User: The target is an FCP1 homology domain-containing protein from Roseateles: MFTDFDGVLHSARGSNGRMLPFEWVTILADELAAFTDVGVCVHSSWREQFADDYLRDFLGPLASRFAGAVPRGAKAAAIAQFLHAQPRIVDALVLDDEPDEVRNCGAVILPCDPQLGISCSQTRRRLRAWLRGTAAPMS
The starting binder is a nanobody: QVQLVESGGGLVQPRGSLRLSCAASGFTGSPFFSSWYRQAPGKEREMVSTIILITDRTNYSDSVKGRFTISRDNAKNTVYLHMNSLKPEDTAVYYCNARIGRDEPWGQGTQVTVSS

Computed backbone of the complex, before any changes:
């Protein structure tokens, strides 16, 4: 799966006037816990400022799932390039609070509320539906 | 609206010390990272130091390693640059920058002048 940071793993502009960086990374990790074959790729603009070892650290409990950052440049094209370079990826989901920026990337888009991100129960239900339909649970 | 305000600049003799402050206001919580940059006359703005606030990882340009230290006070939403063993080539306007969600605000700058 491809994840953004702002508006997905933390609020895009602060939650209730607070900025708590990566406050929801544990929520995503818990949703993925039963699915060992789901890798996490980063398409956040933060990839243009931080090397992979920093991006892996930011992912906290998701660090072991880190499968790389997409190339620099426009997000949709960068995701498409990443998918073409990785033929083992048979299904992909893109988590983004600005879905127009990832339109036509070649993957399913799960739009996130920029204030709630993955903490939104409706978003988590849609994530679970994708996981059950495409990913193998842990054996 | 988020604002960053630098302070603590001034005139100092060579081998002297200064502490710059960058106070953040207009939001609650924490920036993801804060950085110090500097711009000398006729030169491009260059990174001096960065602190990643969730991990306390720090980074320094080669020109300041061992002389400058970045630190923070979470209670005051303030980041500091402790500058020691100052040299005339450290003369510049010092700017702070932070990453706050999608925003990367800059301060207005504070002048540091090291006499020759």
């Amino acid at each position: 799966m491809f994840t953004d940071f702002d508006g997905v793993l933390h609020s895009a502009r602060g939650s209730n006037g607070r900025m708590l960086p990566f406050e929801w990374v544990t929520i995503l990790a818990d949703e993925l816990a039963a699915f060992t074959d789901v890798g996490v790729c980063v398409h956040s603009s933060w990839r243009e400022q931080f090397a992979d070892d920093y991006l892996r650290d930011f992912l906290g409990p998701l660090a072991s799932r880190f499968a790389g950052a997409v190339p620099r440049g426009a997000k949709a094209a960068a995701i498409a390039q990443f998918l073409h370079a990785q033929p083992r990826i048979v299904d992909a989901l893109v988590l983004d609070d600005e879905p127009d920026e990832v339109r036509n990337c070649g993957a399913v888009i799960l739009p996130c509320d920029p204030q709630l991100g993955i903490s939104c129960s409706q978003t988590r239900r849609r994530l679970r539906a994708w996981l059950r339909g495409t990913a193998a649970p842990m054996s | 609206q988020v604002q960053l305000v630098e302070s603590g600049g001034g005139l100092v003799q060579p081998r002297g010390s200064l502490r710059l402050s960058c106070a953040a206001s207009g939001f609650t919580g924490s920036p993801f990272f804060s950085s110090w940059y500097r711009q000398a006359p006729g030169k491009e703005r260059e990174m001096v130091s960065t602190i990643i606030l969730i991990t306390d990882r720090t980074n320094y340009s080669d020109s300041v390693k061992g002389r400058f230290t970045i630190s923070r006070d979470n209670a005051k939403n303030t980041v500091y640059l402790h500058m020691n063993s100052l040299k005339p080539e450290d003369t510049a306007v010092y700017y702070c920058n932070a990453r706050i969600g999608r925003d990367e605000p800059w301060g207005q700058g504070t002048q540091v002048t090291v006499s020759s």
Where do they meet?

Expert: With each chain numbered sequentially, the binder's CDR1 and CDR2 cover a hydrophobic patch of target P21, F22, W46, F50, Y54 and F58. CDR1 also runs along the target loop around M19, while CDR3 reaches the target's acidic D6, D97 and E98. Every effect on binding described here comes from computed structures and rankings, not from experiments.

User: The starting design is the first reference. In the binder, F27 grazes target G17, F33 rests on target F50, R57 pairs with target D53 and D57, and R99 contacts target D6, S45 and W46. Is F27N/F33M/R57I/R99M neutral?

Expert: No, it is predicted to be detrimental, and the model cannot place the variant reliably. Losing the arginines' salt bridges may matter, but no mutation can be singled out.

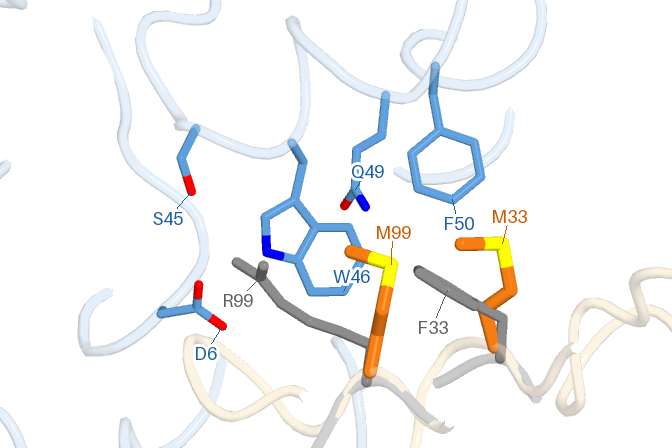
R99M and F33M, overlaid on the reference pose near target D6, W46 and F50, with old side chains gray, new ones orange and target residues blue. Throughout, dashed lines are the polar contacts of just the one model drawn; the text counts only contacts that most of the models share.

User: Binder I54 lies against target P21, F22 and F58, G101 skims the target loop, and R102 pairs with target D4, D97 and E98. Is I54M/R99F/G101R/R102F predicted to be the better binder?

Expert: No, predicted worse, with no dependable pose. Phenylalanines cannot replace salt bridges, and a bulky residue at 101 may crowd the site.

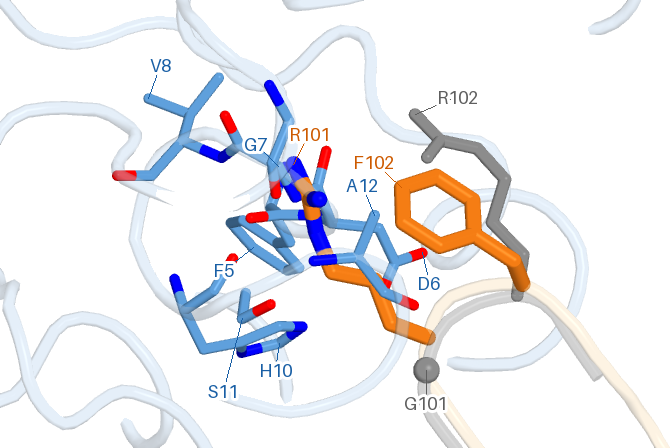
R102F and G101R, overlaid on the reference pose near target D6, H10 and A12.

User: Binder G29 only brushes target M19, and I54 sits on the hydrophobic patch. Is G29R/I54K enhancing, neutral or detrimental?

Expert: About neutral in the model, so the reference stays. The pose shifts: R29 packs against target R13 and hydrogen-bonds to its backbone, while K54 largely leaves the patch. Backbone bonds to target M19 go, but binder Y37 gains a hydrogen bond to target Q49. Gains and losses may cancel.

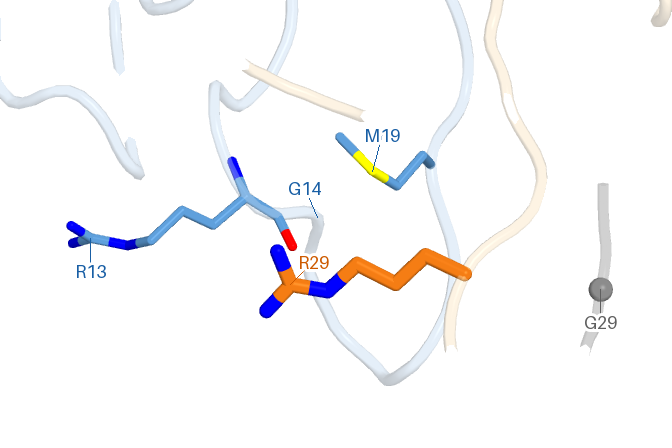
G29R near target R13, G14 and M19, with the old binder overlaid on the new pose.

User: Binder G101 lightly touches target D6, A12 and M19. Does G101R alone tighten or loosen the modelled complex?

Expert: It loosens it, leaving no trustworthy pose. This mutation is enough by itself, probably because the spot has little room for a side chain or needs glycine's flexible backbone.

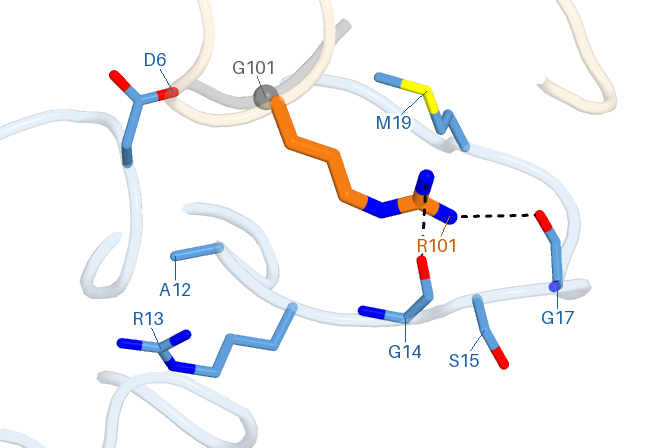
G101R near target D6, A12, R13 and M19.

User: Binder R99 pairs with target D6, hydrogen-bonds to S45 and leans on W46, while R102 sits among the target's acids. Does R99I/R102K make the binder less effective?

Expert: Yes, it is predicted less effective, with no settled pose. Lysine keeps the charge at 102, whereas isoleucine at 99 offers neither salt bridge nor hydrogen bond. That makes R99I the likelier cause, though it is not isolated.

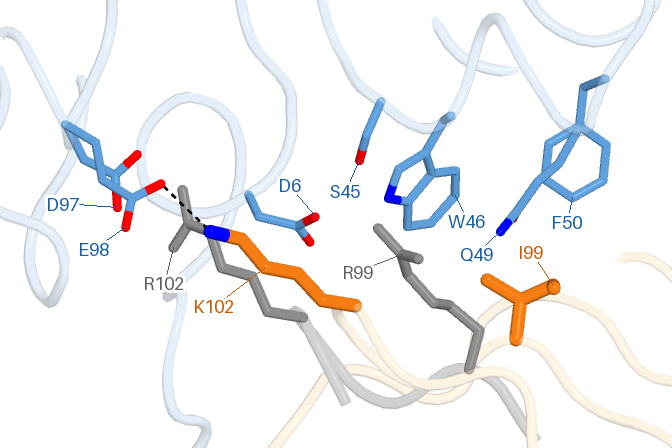
R102K and R99I near target D6, S45, W46, D97 and E98.

User: Binder T28 makes backbone hydrogen bonds with target G17 and M19, R57 and R99 form salt bridges, and G101 lies near target A12. Any penalty from T28H/R57F/R99F/G101F?

Expert: Yes, a predicted penalty, and the placement is uncertain. Removing both arginines' charges and adding bulk at 101 are all plausible causes.

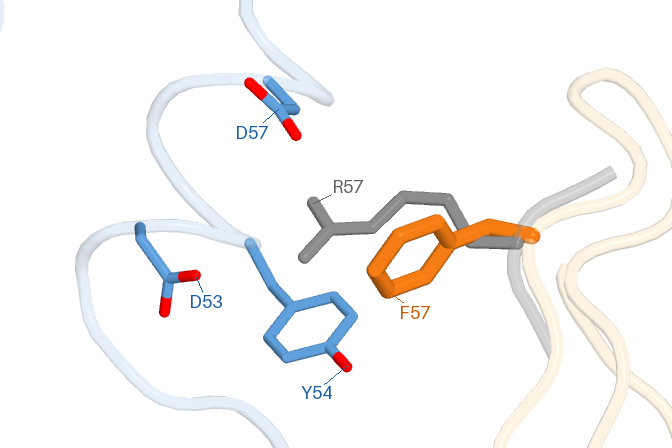
R57F, overlaid on the reference pose near target D53, Y54 and D57.

User: Binder I54 contacts target P21, F22 and F58. Is I54W a neutral change?

Expert: No, it is predicted to be strongly beneficial, and it becomes the reference. W54 keeps those partners and also reaches target W46, so its broad ring probably fills the hydrophobic patch better. Binder F33 now meets target W46 too, and binder S35 and T50 hydrogen-bond to target Q49. The gain comes despite losing the backbone bonds to target M19 and binder D103's salt bridge with target R13.

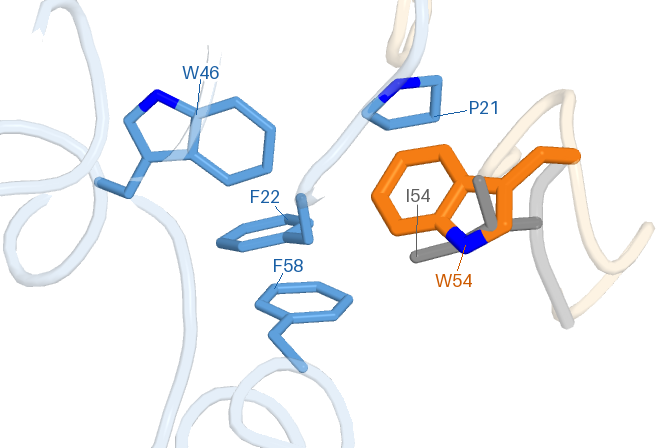
I54W among target P21, F22, W46 and F58.

User: Binder N59 rests on target Y54, and R102 now pairs with target D97 and E98. Is N59P/R102H predicted to bind better?

Expert: No, predicted worse. P59 still touches target Y54, and H102 hydrogen-bonds to target D97, but the salt bridges go. Either that loss or proline's strain on the backbone could be responsible.

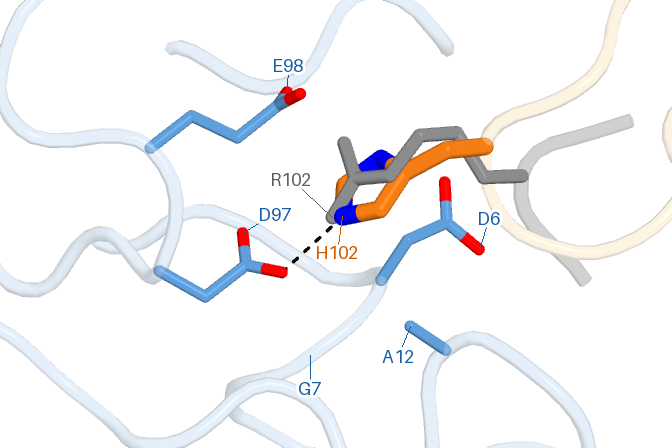
R102H near target D6, A12, D97 and E98.

User: Binder F32 nestles among target H10, M19, P21 and W46. Binder T58 bonds through its backbone to target Y54, I100 grazes target M19, and R102 has its acidic partners. How would you classify F32L/T58G/I100Y/R102E?

Expert: Detrimental, by prediction. L32 keeps the same partners and Y100 makes only glancing contact, while G58 loses the hydrogen bond. E102 puts a negative charge beside target D97 and E98, so repulsion likely contributes.

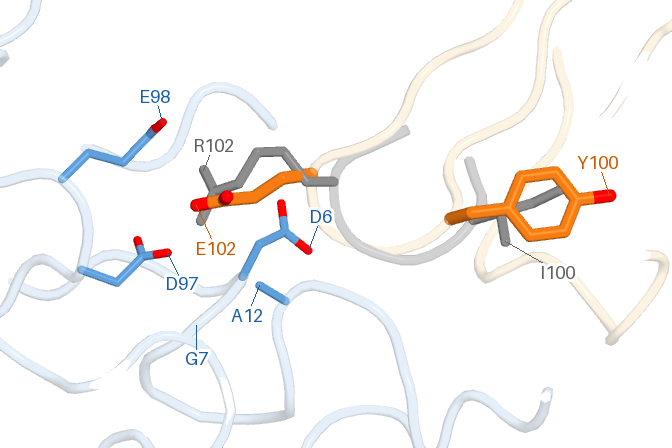
R102E and I100Y near target D6, A12, D97 and E98.

User: Binder G29 just brushes target G17, and S30 does the same with target M19. Does G29Y/S30D tighten or loosen the modelled complex?

Expert: It tightens it, and both mutations join the reference. Y29 lies across target G14, G17, R18 and M19, while D30 has no lasting contact. The glycines in this target loop probably let a flat ring come close, though the tyrosine is not tried alone.

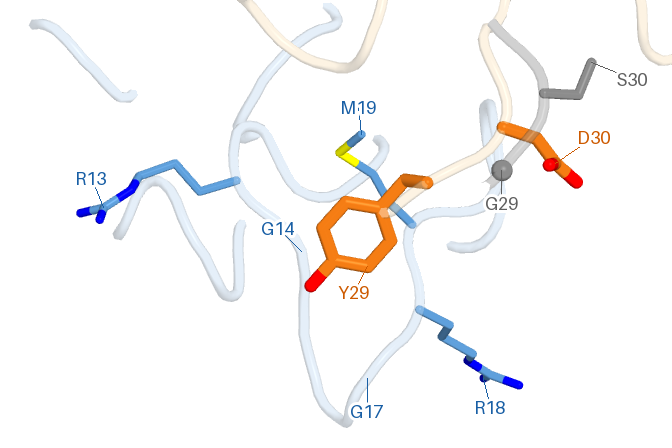
G29Y and S30D beside target G14, G17, R18 and M19.

User: Binder F32, F33, I52 and W54 together cover the hydrophobic patch, from target P21 to F58. Does F32Y/F33G/I52M/W54Y make the binder less effective?

Expert: Yes, far less effective in the prediction. The pose shifts, and Y32 hydrogen-bonds to the backbone of target S11 and G14. G33 loses contact, M52 moves off target F50, and the binder's new Y54 leaves the patch for target G17. The new polar contacts apparently cannot repay the lost packing.

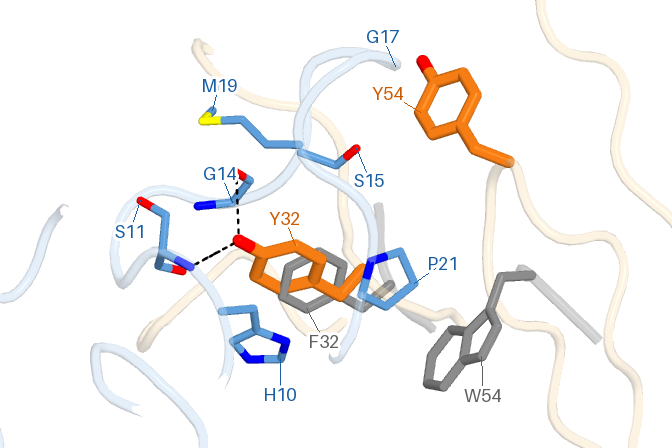
F32Y and W54Y near target H10, S11, G14, G17 and P21.

User: Binder T55 has no regular partner, N59 touches target Y54, and I100 touches target M19. Binder R102 pairs with target D97 and E98 but also lies near target K75. Any penalty from T55D/N59V/I100A/R102A?

Expert: None; it is a predicted bonus, and this becomes the reference. V59 packs against target F50 as well as Y54, D55 has no steady partner, and A100 makes only light contact. A102 fits against target A12 and keeps the backbone hydrogen bond to it. So R102's salt bridges are dispensable in this combination. Extra hydrophobic packing and relief of repulsion from target K75 may both help.

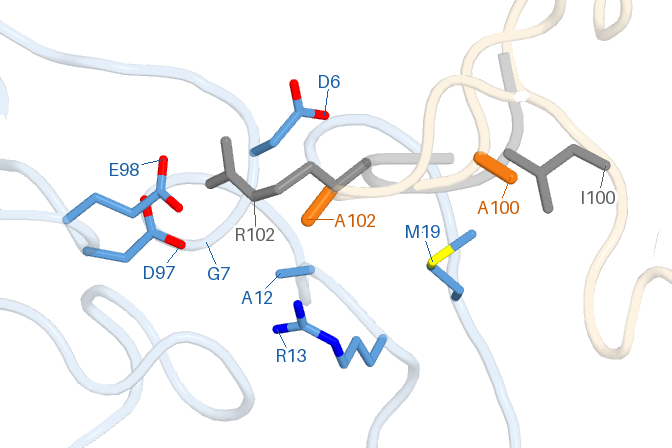
R102A and I100A near target A12, M19, D97 and E98.

User: Binder Y29 covers the target loop, R57 contacts target Y54 and D57, and A100 and A102 lie by target A12. Is Y29L/R57Y/A100G/A102S neutral?

Expert: No, it is predicted to be severely detrimental, with no reliable pose. Losing the ring at 29 and the salt bridge at 57 could both matter, as could a floppier CDR3.

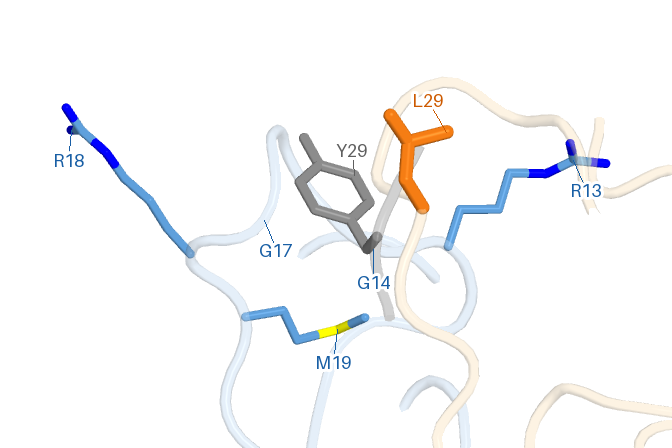
Y29L beside target G14, G17, R18 and M19.

User: Binder S34 makes no consistent contact with the target. Is S34Y predicted to bind better?

Expert: No, predicted comparable, so the reference is kept. Y34 does not engage the target either, which probably explains the tolerance, and only a few polar contacts elsewhere change.

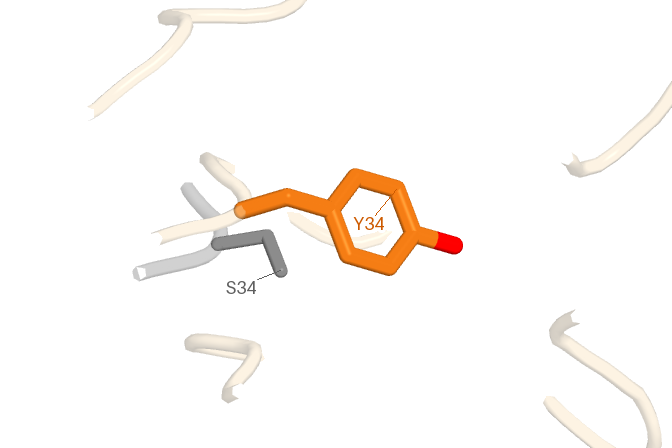
S34Y, with no target residue near enough to draw.

User: Binder Y29 lies on the target loop, T50 on target F50, and I52 on target F50, Y54 and F58, while G101 skims target D6 and A12. How would you classify Y29F/T50N/I52T/G101S?

Expert: Strongly detrimental in the model, which finds no convincing pose. More polar residues at 50 and 52 may suit the patch poorly, and serine may disturb 101. This round cannot show whether Y29's hydroxyl matters.

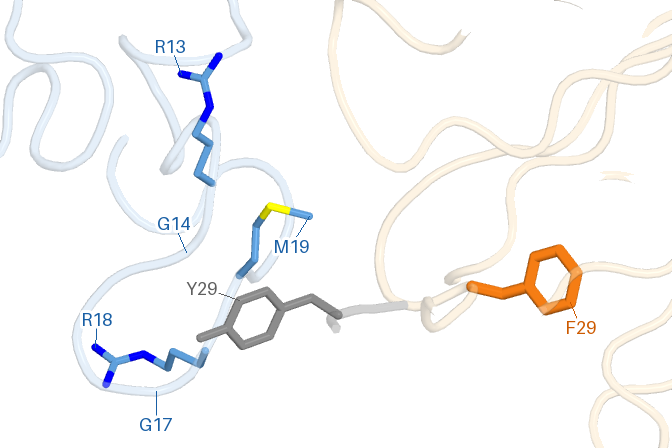
Y29F, overlaid on the reference pose beside target G14, G17, R18 and M19.

User: Which design is best overall?

Expert: The one carrying G29Y/S30D/I54W/T55D/N59V/I100A/R102A. It is predicted to bind far better than the start, and its modelled interface is confident.
Its sequence is: QVQLVESGGGLVQPRGSLRLSCAASGFTYDPFFSSWYRQAPGKEREMVSTIILWDDRTVYSDSVKGRFTISRDNAKNTVYLHMNSLKPEDTAVYYCNARAGADEPWGQGTQVTVSS

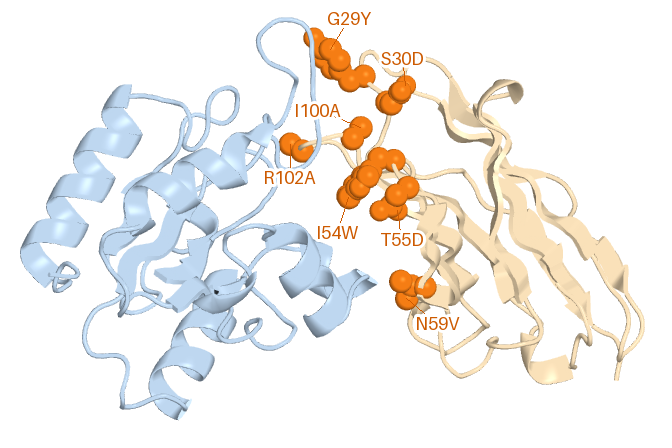
The final complex, with the target pale blue, the binder pale orange and side chains that differ from the start as orange spheres.

User: What does this target want from a binder?

Expert: Above all, the predictions favor aromatic and aliphatic side chains over its hydrophobic patch. Binder W54, against target P21, F22, W46 and F58, has the clearest support, with binder F32, F33, I52 and V59 covering the rest. They also favor binder Y29 on the target's G14 to M19 loop.

At the edges, the favored design keeps binder R99 paired with target D6, R57 with target D57, and Y37 hydrogen-bonded to target Q49. Every variant replacing either arginine fares worse, though always with other mutations present. Binder CDR3 is best modelled with glycine at 101 and alanines at 100 and 102.

The predictions argue against bulk at binder position 101 and, less directly, against an acid at 102 or shrinking the hydrophobic side chains that cover the patch.